The binder covers a patch of loops and neighbouring strands on its target, a cupin type-2 domain-containing protein. This surface mixes hydrophobic side chains with polar groups able to form hydrogen bonds.

Target sequence: MNKSPINKSDIHPINPLKGVYRKTLIYNDSVMLCHFTLEKNANIPMHSHKENQIGYVIKGQIKFLTDDNEFIVKEGDSYIFNSNEKHGALILENAEIIDIFNPSRQDYI

The starting design is a 63-residue minibinder with three helices and a short tail: RSEEEERKKEELLEMIRYVIDNMKKEGNYDEDKLRRLEELYEKVNYIKLKDALDEFGEILPNL

All structures and binding effects here are computed, not measured. Each mutation is made in the binder and judged against the working design, meaning the best one so far.

Binder Asn28 sits in a loop, without lasting target contact. Would N28D disrupt binding?

Prediction: No, binding looks undisturbed. The design cannot be placed reliably on the target, so the surroundings of the new charge are unknown.

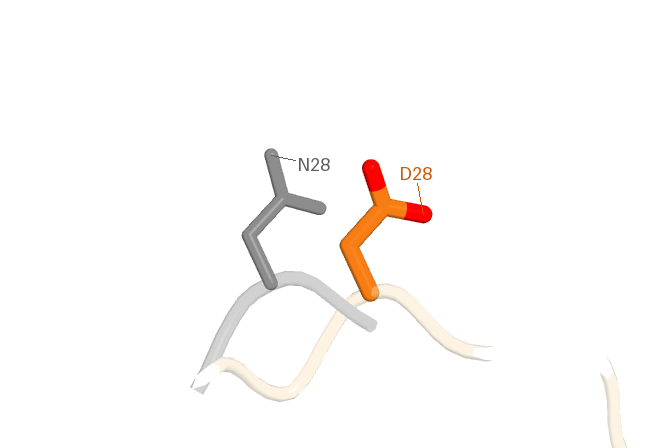
N28D, with the old side chain gray and the new orange; target residues, blue in close-ups, are too distant to appear here. Throughout, dashed lines are the polar contacts of just the one model drawn; a bond that most other predictions lack is treated as absent in the text.

The binder's last residue, Leu63, rests against target Leu17, Ile44, Pro45 and His47, and its backbone hydrogen-bonds to His47 and Arg105. Does L63F weaken binding?

Prediction: No, binding looks unaffected. Where the aromatic ring sits is uncertain, and leucine stays.

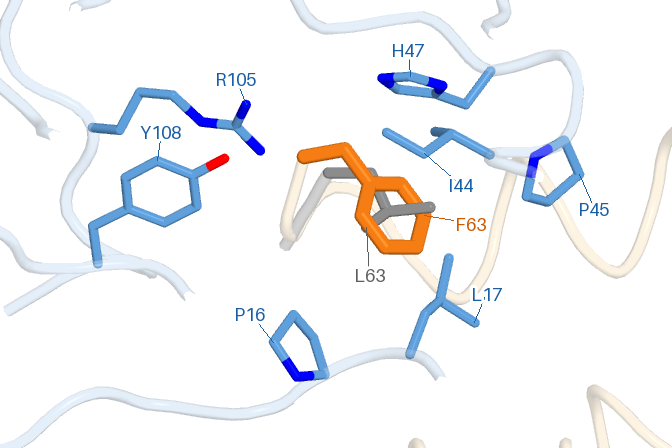
L63F with target Leu17, Ile44, Pro45 and His47.

Asp54, in the binder's third helix, grazes target Lys86. Might D54Q make this a weaker binder?

Prediction: Not weaker, just equivalent. No reliable pose emerges, but the negative charge seems dispensable. The working design is unchanged.

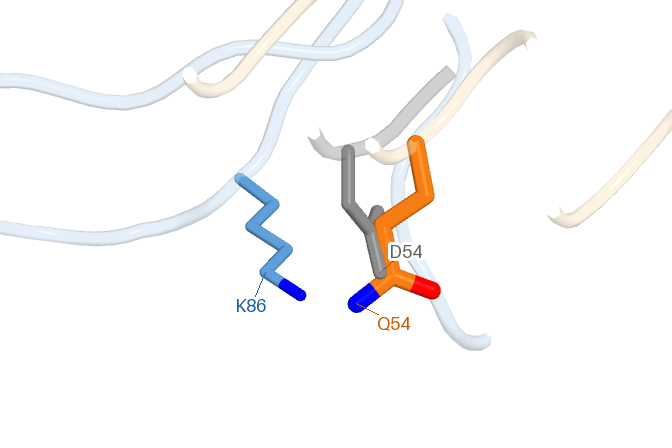
D54Q with target Lys86.

In the binder's tail, Asn62 hydrogen-bonds through its backbone to target Arg22. How does N62V look for binding?

Prediction: Promising, as binding improves. Valine nestles against target Pro16 and Leu17, and its backbone bonds to His47. Nearby, binder Leu63 leaves target Leu17 and Pro45 and reaches Phe36. A nonpolar side chain probably suits this hydrophobic patch and helps reseat the tail. N62V enters the working design.

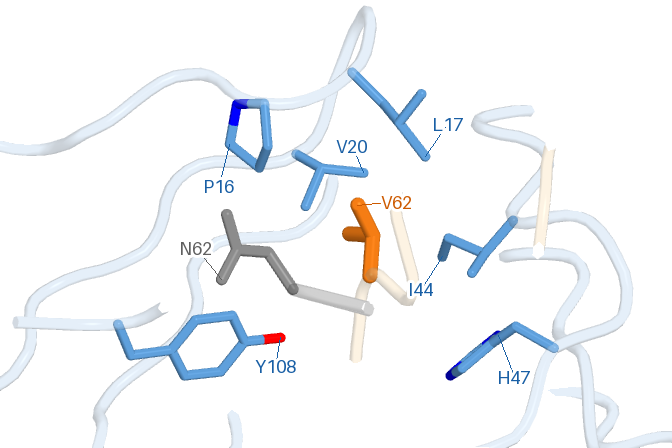
N62V, superimposed, with target Pro16, Leu17, Ile44 and His47.

Asn22, in the binder's first helix, hydrogen-bonds to the backbone and side chain of target Asn15. How would N22A change the interaction?

Prediction: It would weaken it. Alanine only brushes target Asn15, and losing the amide's hydrogen bonds is the likely cost.

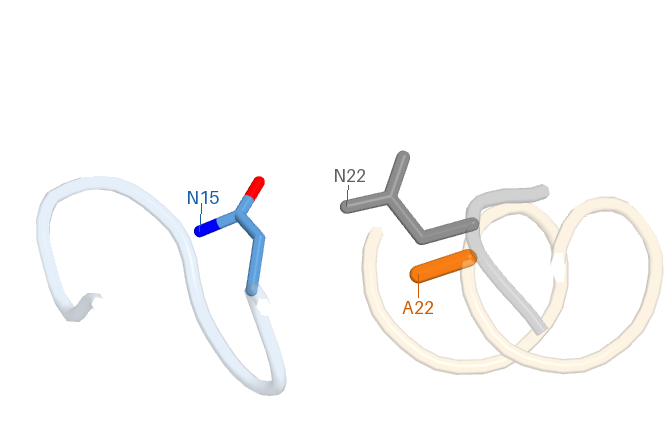
N22A with target Asn15.

On the same helix, Met15 lies against target Leu17, Asn43 and Pro45. Would M15F disrupt binding?

Prediction: Yes, binding is severely disrupted. A rigid ring may not fit where flexible methionine does, though there is no dependable structure to confirm this.

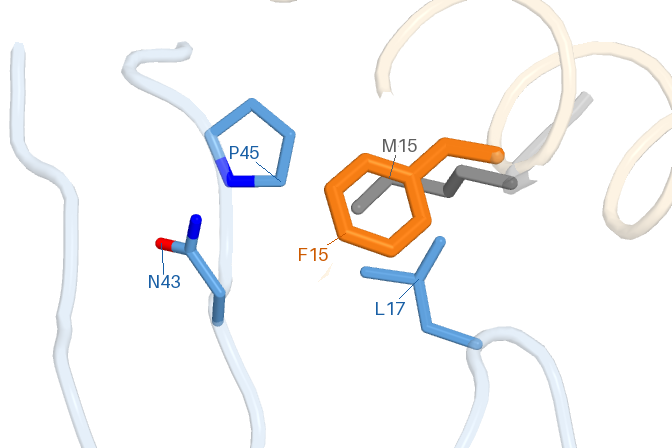
M15F with target Leu17, Asn43 and Pro45.

Lys33, in the binder's second helix, only just reaches target Asp107. Does K33Y weaken binding?

Prediction: Yes, it does. Tyrosine finds no lasting partner, and the tail's backbone hydrogen bonds shift. A lost charge attraction may contribute, but so faint a contact explains little.

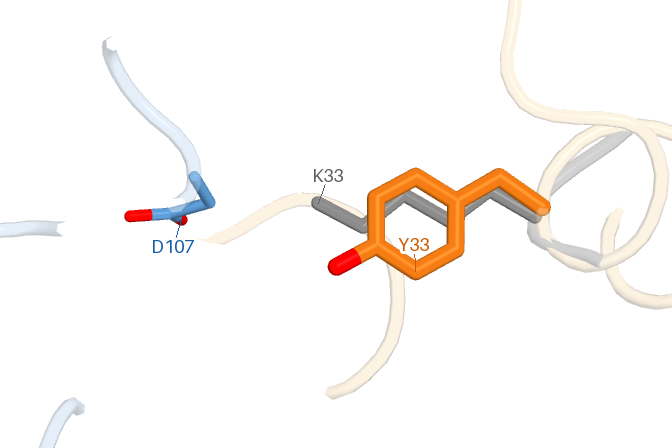
K33Y with target Asp107.

Binder Pro61 leans on target His47, while its backbone hydrogen-bonds to Arg105 and Tyr108. Could you tell me whether P61A makes a weaker binder?

Prediction: Not weaker, about the same. Alanine keeps only the bond to target Arg105, but binder Glu58 now meets target His47 and Ser48, and binder Val19 meets target Leu17. Gains may offset losses, and the mutation is not kept.

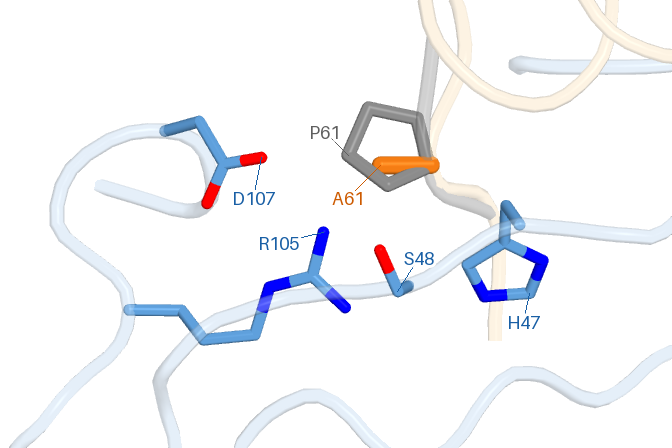
P61A with target His47, Ser48 and Arg105.

In the working design, Leu63 fits against target Phe36 and Ile44, with backbone hydrogen bonds to His47, His87 and Tyr108. How does L63T look for binding?

Prediction: Poor; binding deteriorates. Threonine still touches target Phe36 and bonds to His47, His49 and His87, but loses Ile44 and Tyr108. Its short, polar side chain probably fills this hydrophobic pocket less well.

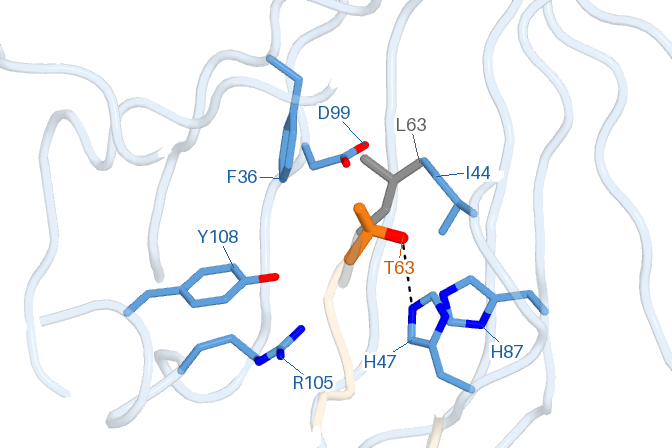
L63T with target Phe36, Ile44, His47 and His87.

Phe56, in the binder's third helix, covers target Leu17 and Pro45. How would F56Q change the interaction?

Prediction: It would weaken it greatly. The binder's placement becomes uncertain, but a polar amide is plausibly a poor substitute for a ring against these nonpolar residues.

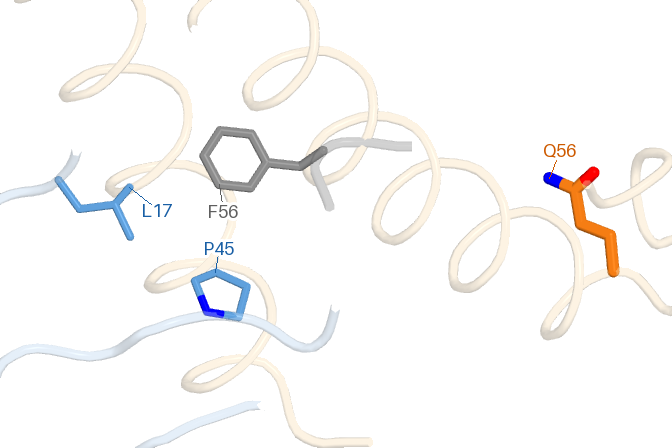
F56Q, superimposed, with target Leu17 and Pro45.

Would F56Y, which adds a hydroxyl to the binder ring lying on target Leu17 and Pro45, disrupt binding?

Prediction: Yes, severely, and again no trustworthy pose results. The hydroxyl may crowd the site or be buried without a partner. Both replacements add polarity, which suggests that this spot prefers a purely nonpolar group.

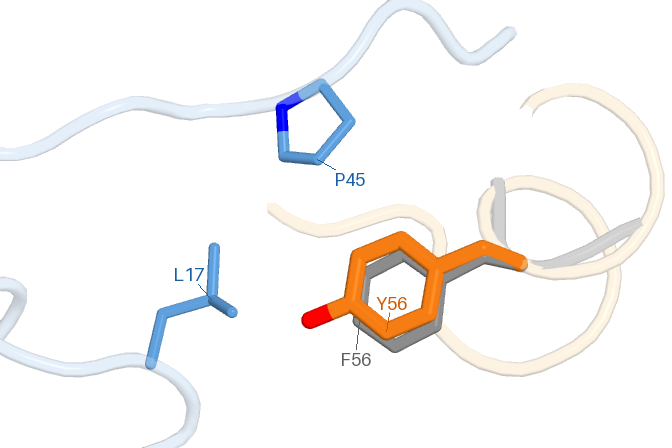
F56Y with target Leu17 and Pro45.

Binder Pro61 still touches target His47 and makes backbone bonds to Arg105 and Tyr108. Does P61K weaken binding?

Prediction: No, it strengthens it. Lysine retains those backbone bonds and adds a hydrogen bond to the backbone of target Ser48. Binder Glu58 and Val19 gain the same contacts as with alanine, so the advantage probably lies in reaching target Ser48 while keeping Tyr108. P61K joins N62V in the working design.

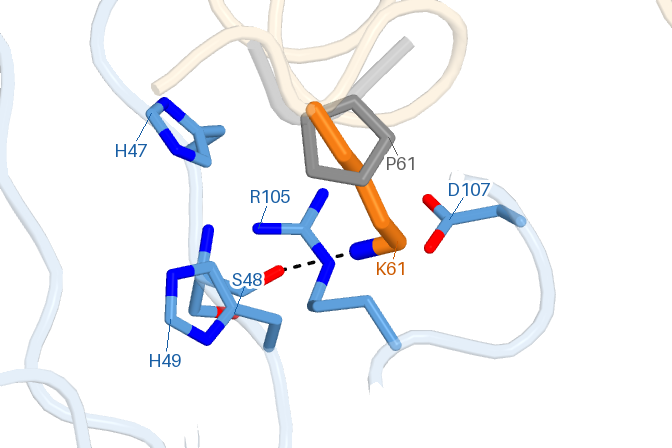
P61K with target His47, Ser48 and Arg105.

Binder Leu63 remains against target Phe36 and Ile44. I wonder, does L63M make this a weaker binder?

Prediction: Not weaker, just equivalent. Methionine keeps these neighbours and extends to target Leu38, Phe64 and Ile97. The cost of ordering a more flexible chain may cancel the extra packing. Leucine stays.

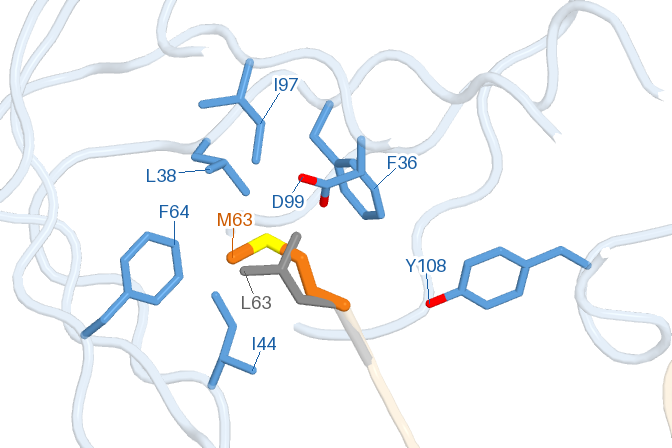
L63M with target Phe36, Leu38, Ile44, Phe64 and Ile97.

L63N replaces that same leucine, beside target Phe36 and Ile44, with an amide of similar size. How does it look for binding?

Prediction: Very poor; binding deteriorates sharply. Asparagine still touches both residues and hydrogen-bonds to target Gln53 and Asp99, while the tail's backbone bonds rearrange. As with threonine, the new bonds probably fail to repay the cost of removing a polar group from water.

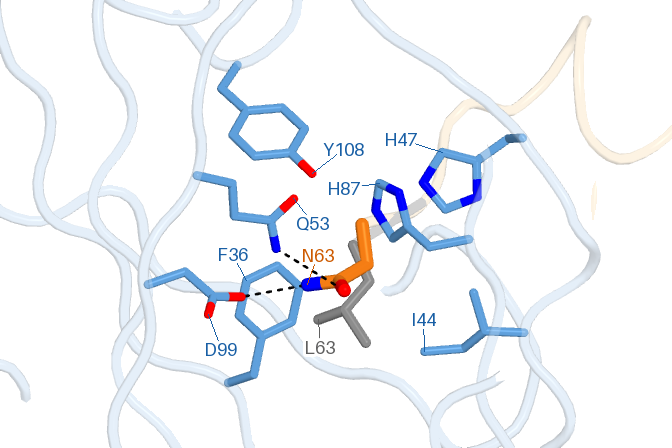
L63N with target Phe36, Ile44, Gln53 and Asp99.

Binder Val62 sits among target Pro16, Leu17 and Ile44, its backbone bonded to His47. How would V62S change the interaction?

Prediction: It would weaken it greatly. The pose is unresolved, but serine, like the original asparagine, is polar and presumably covers this hydrophobic patch poorly.

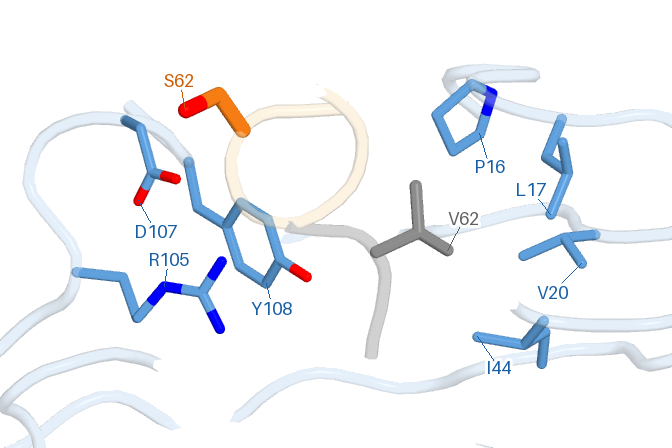
V62S, superimposed, with target Pro16, Leu17 and Ile44.

Val19, in the binder's first helix, presses against target Leu17. Would V19A disrupt binding?

Prediction: No, it enhances binding. Alanine merely skims target Pro16, but binder Tyr18 and Leu60 now settle onto target Leu17 as binder Met15 leaves it. Tyr18 also packs against target Asn15. The smaller side chain may give its neighbours room to fit better. V19A is carried into the working design.

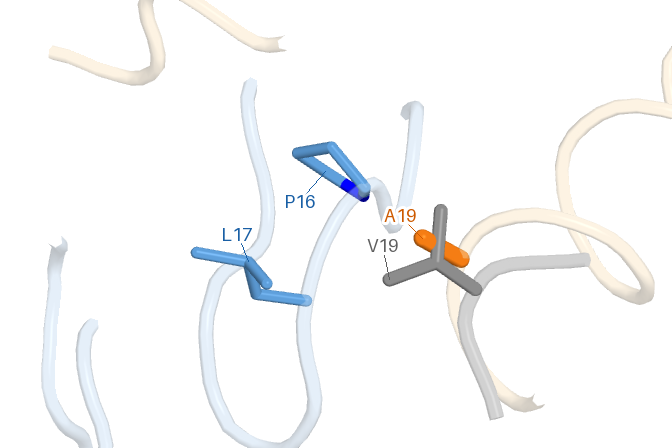
V19A with target Pro16 and Leu17.

Binder Lys61 hydrogen-bonds to the backbone of target Ser48 and, through its own backbone, to Arg105 and Tyr108. Does K61L weaken binding?

Prediction: Yes, it does. Leucine keeps the bonds to target Arg105 and Tyr108 and rests on His47, but its side chain cannot bond to Ser48. This supports a role for lysine's amino group.

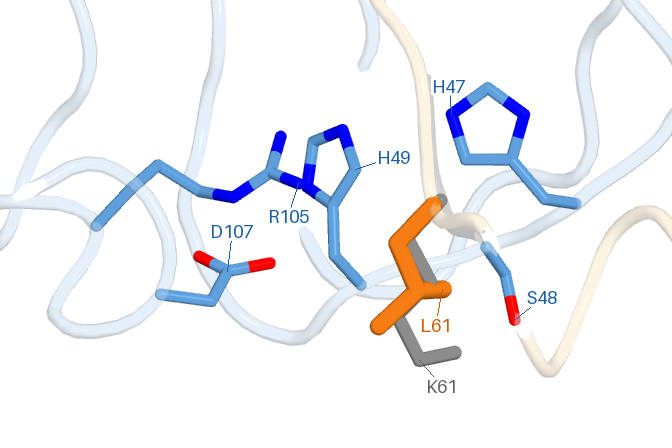
K61L with target His47, Ser48 and Arg105.

Glu26, in the binder's first helix, lies along target Ile14. Might E26Q make this a weaker binder?

Prediction: No weaker, and no stronger. Glutamine stays on target Ile14 and bonds to the backbone of Pro13, while binder Asn22 loses its bond to the backbone of target Asn15. The exchange may be an even one, and glutamate is retained.

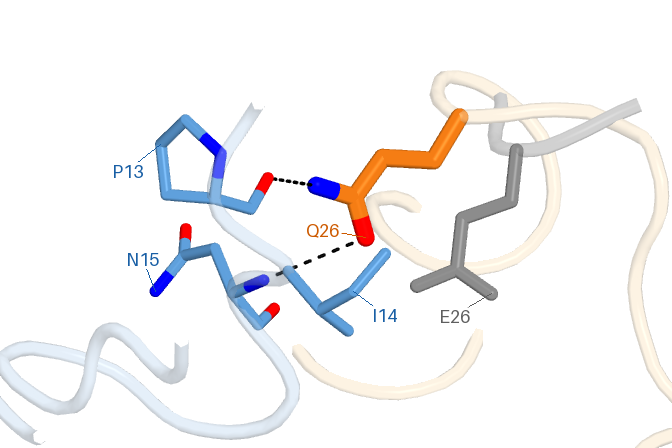
E26Q with target Pro13, Ile14 and Asn15.

The best design overall carries V19A, P61K and N62V. Its interface is modelled with confidence, and it is predicted to bind far better than the starting design.

Final sequence: RSEEEERKKEELLEMIRYAIDNMKKEGNYDEDKLRRLEELYEKVNYIKLKDALDEFGEILKVL

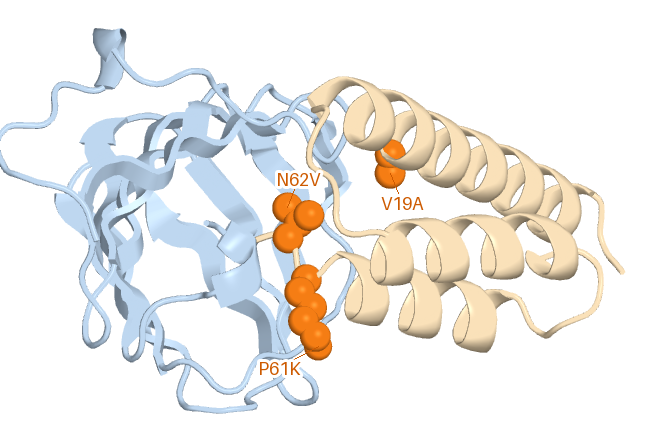
The final complex, with the target pale blue, the binder pale orange and the side chains changed by V19A, P61K and N62V as orange spheres.

What does this target want from a binder? The predictions favor a tail that combines backbone hydrogen bonds with well-matched side chains. They favor lysine at binder position 61 to reach target Ser48, valine at 62 against target Pro16, Leu17 and Ile44, and leucine or methionine at 63 beside target Phe36 and Ile44.

On the binder's helices, they favor Phe56 over target Leu17 and Pro45, the amide of Asn22 facing target Asn15, and a small residue at 19, which appears to let binder Tyr18 and Leu60 close around target Leu17.

The predictions argue against polar replacements at binder positions 56, 62 and 63, even where new hydrogen bonds form, and against removing the hydrogen-bonding side chains at 22 and 61. They also disfavor phenylalanine at 15 and tyrosine at 33, although neither position carries the final interface.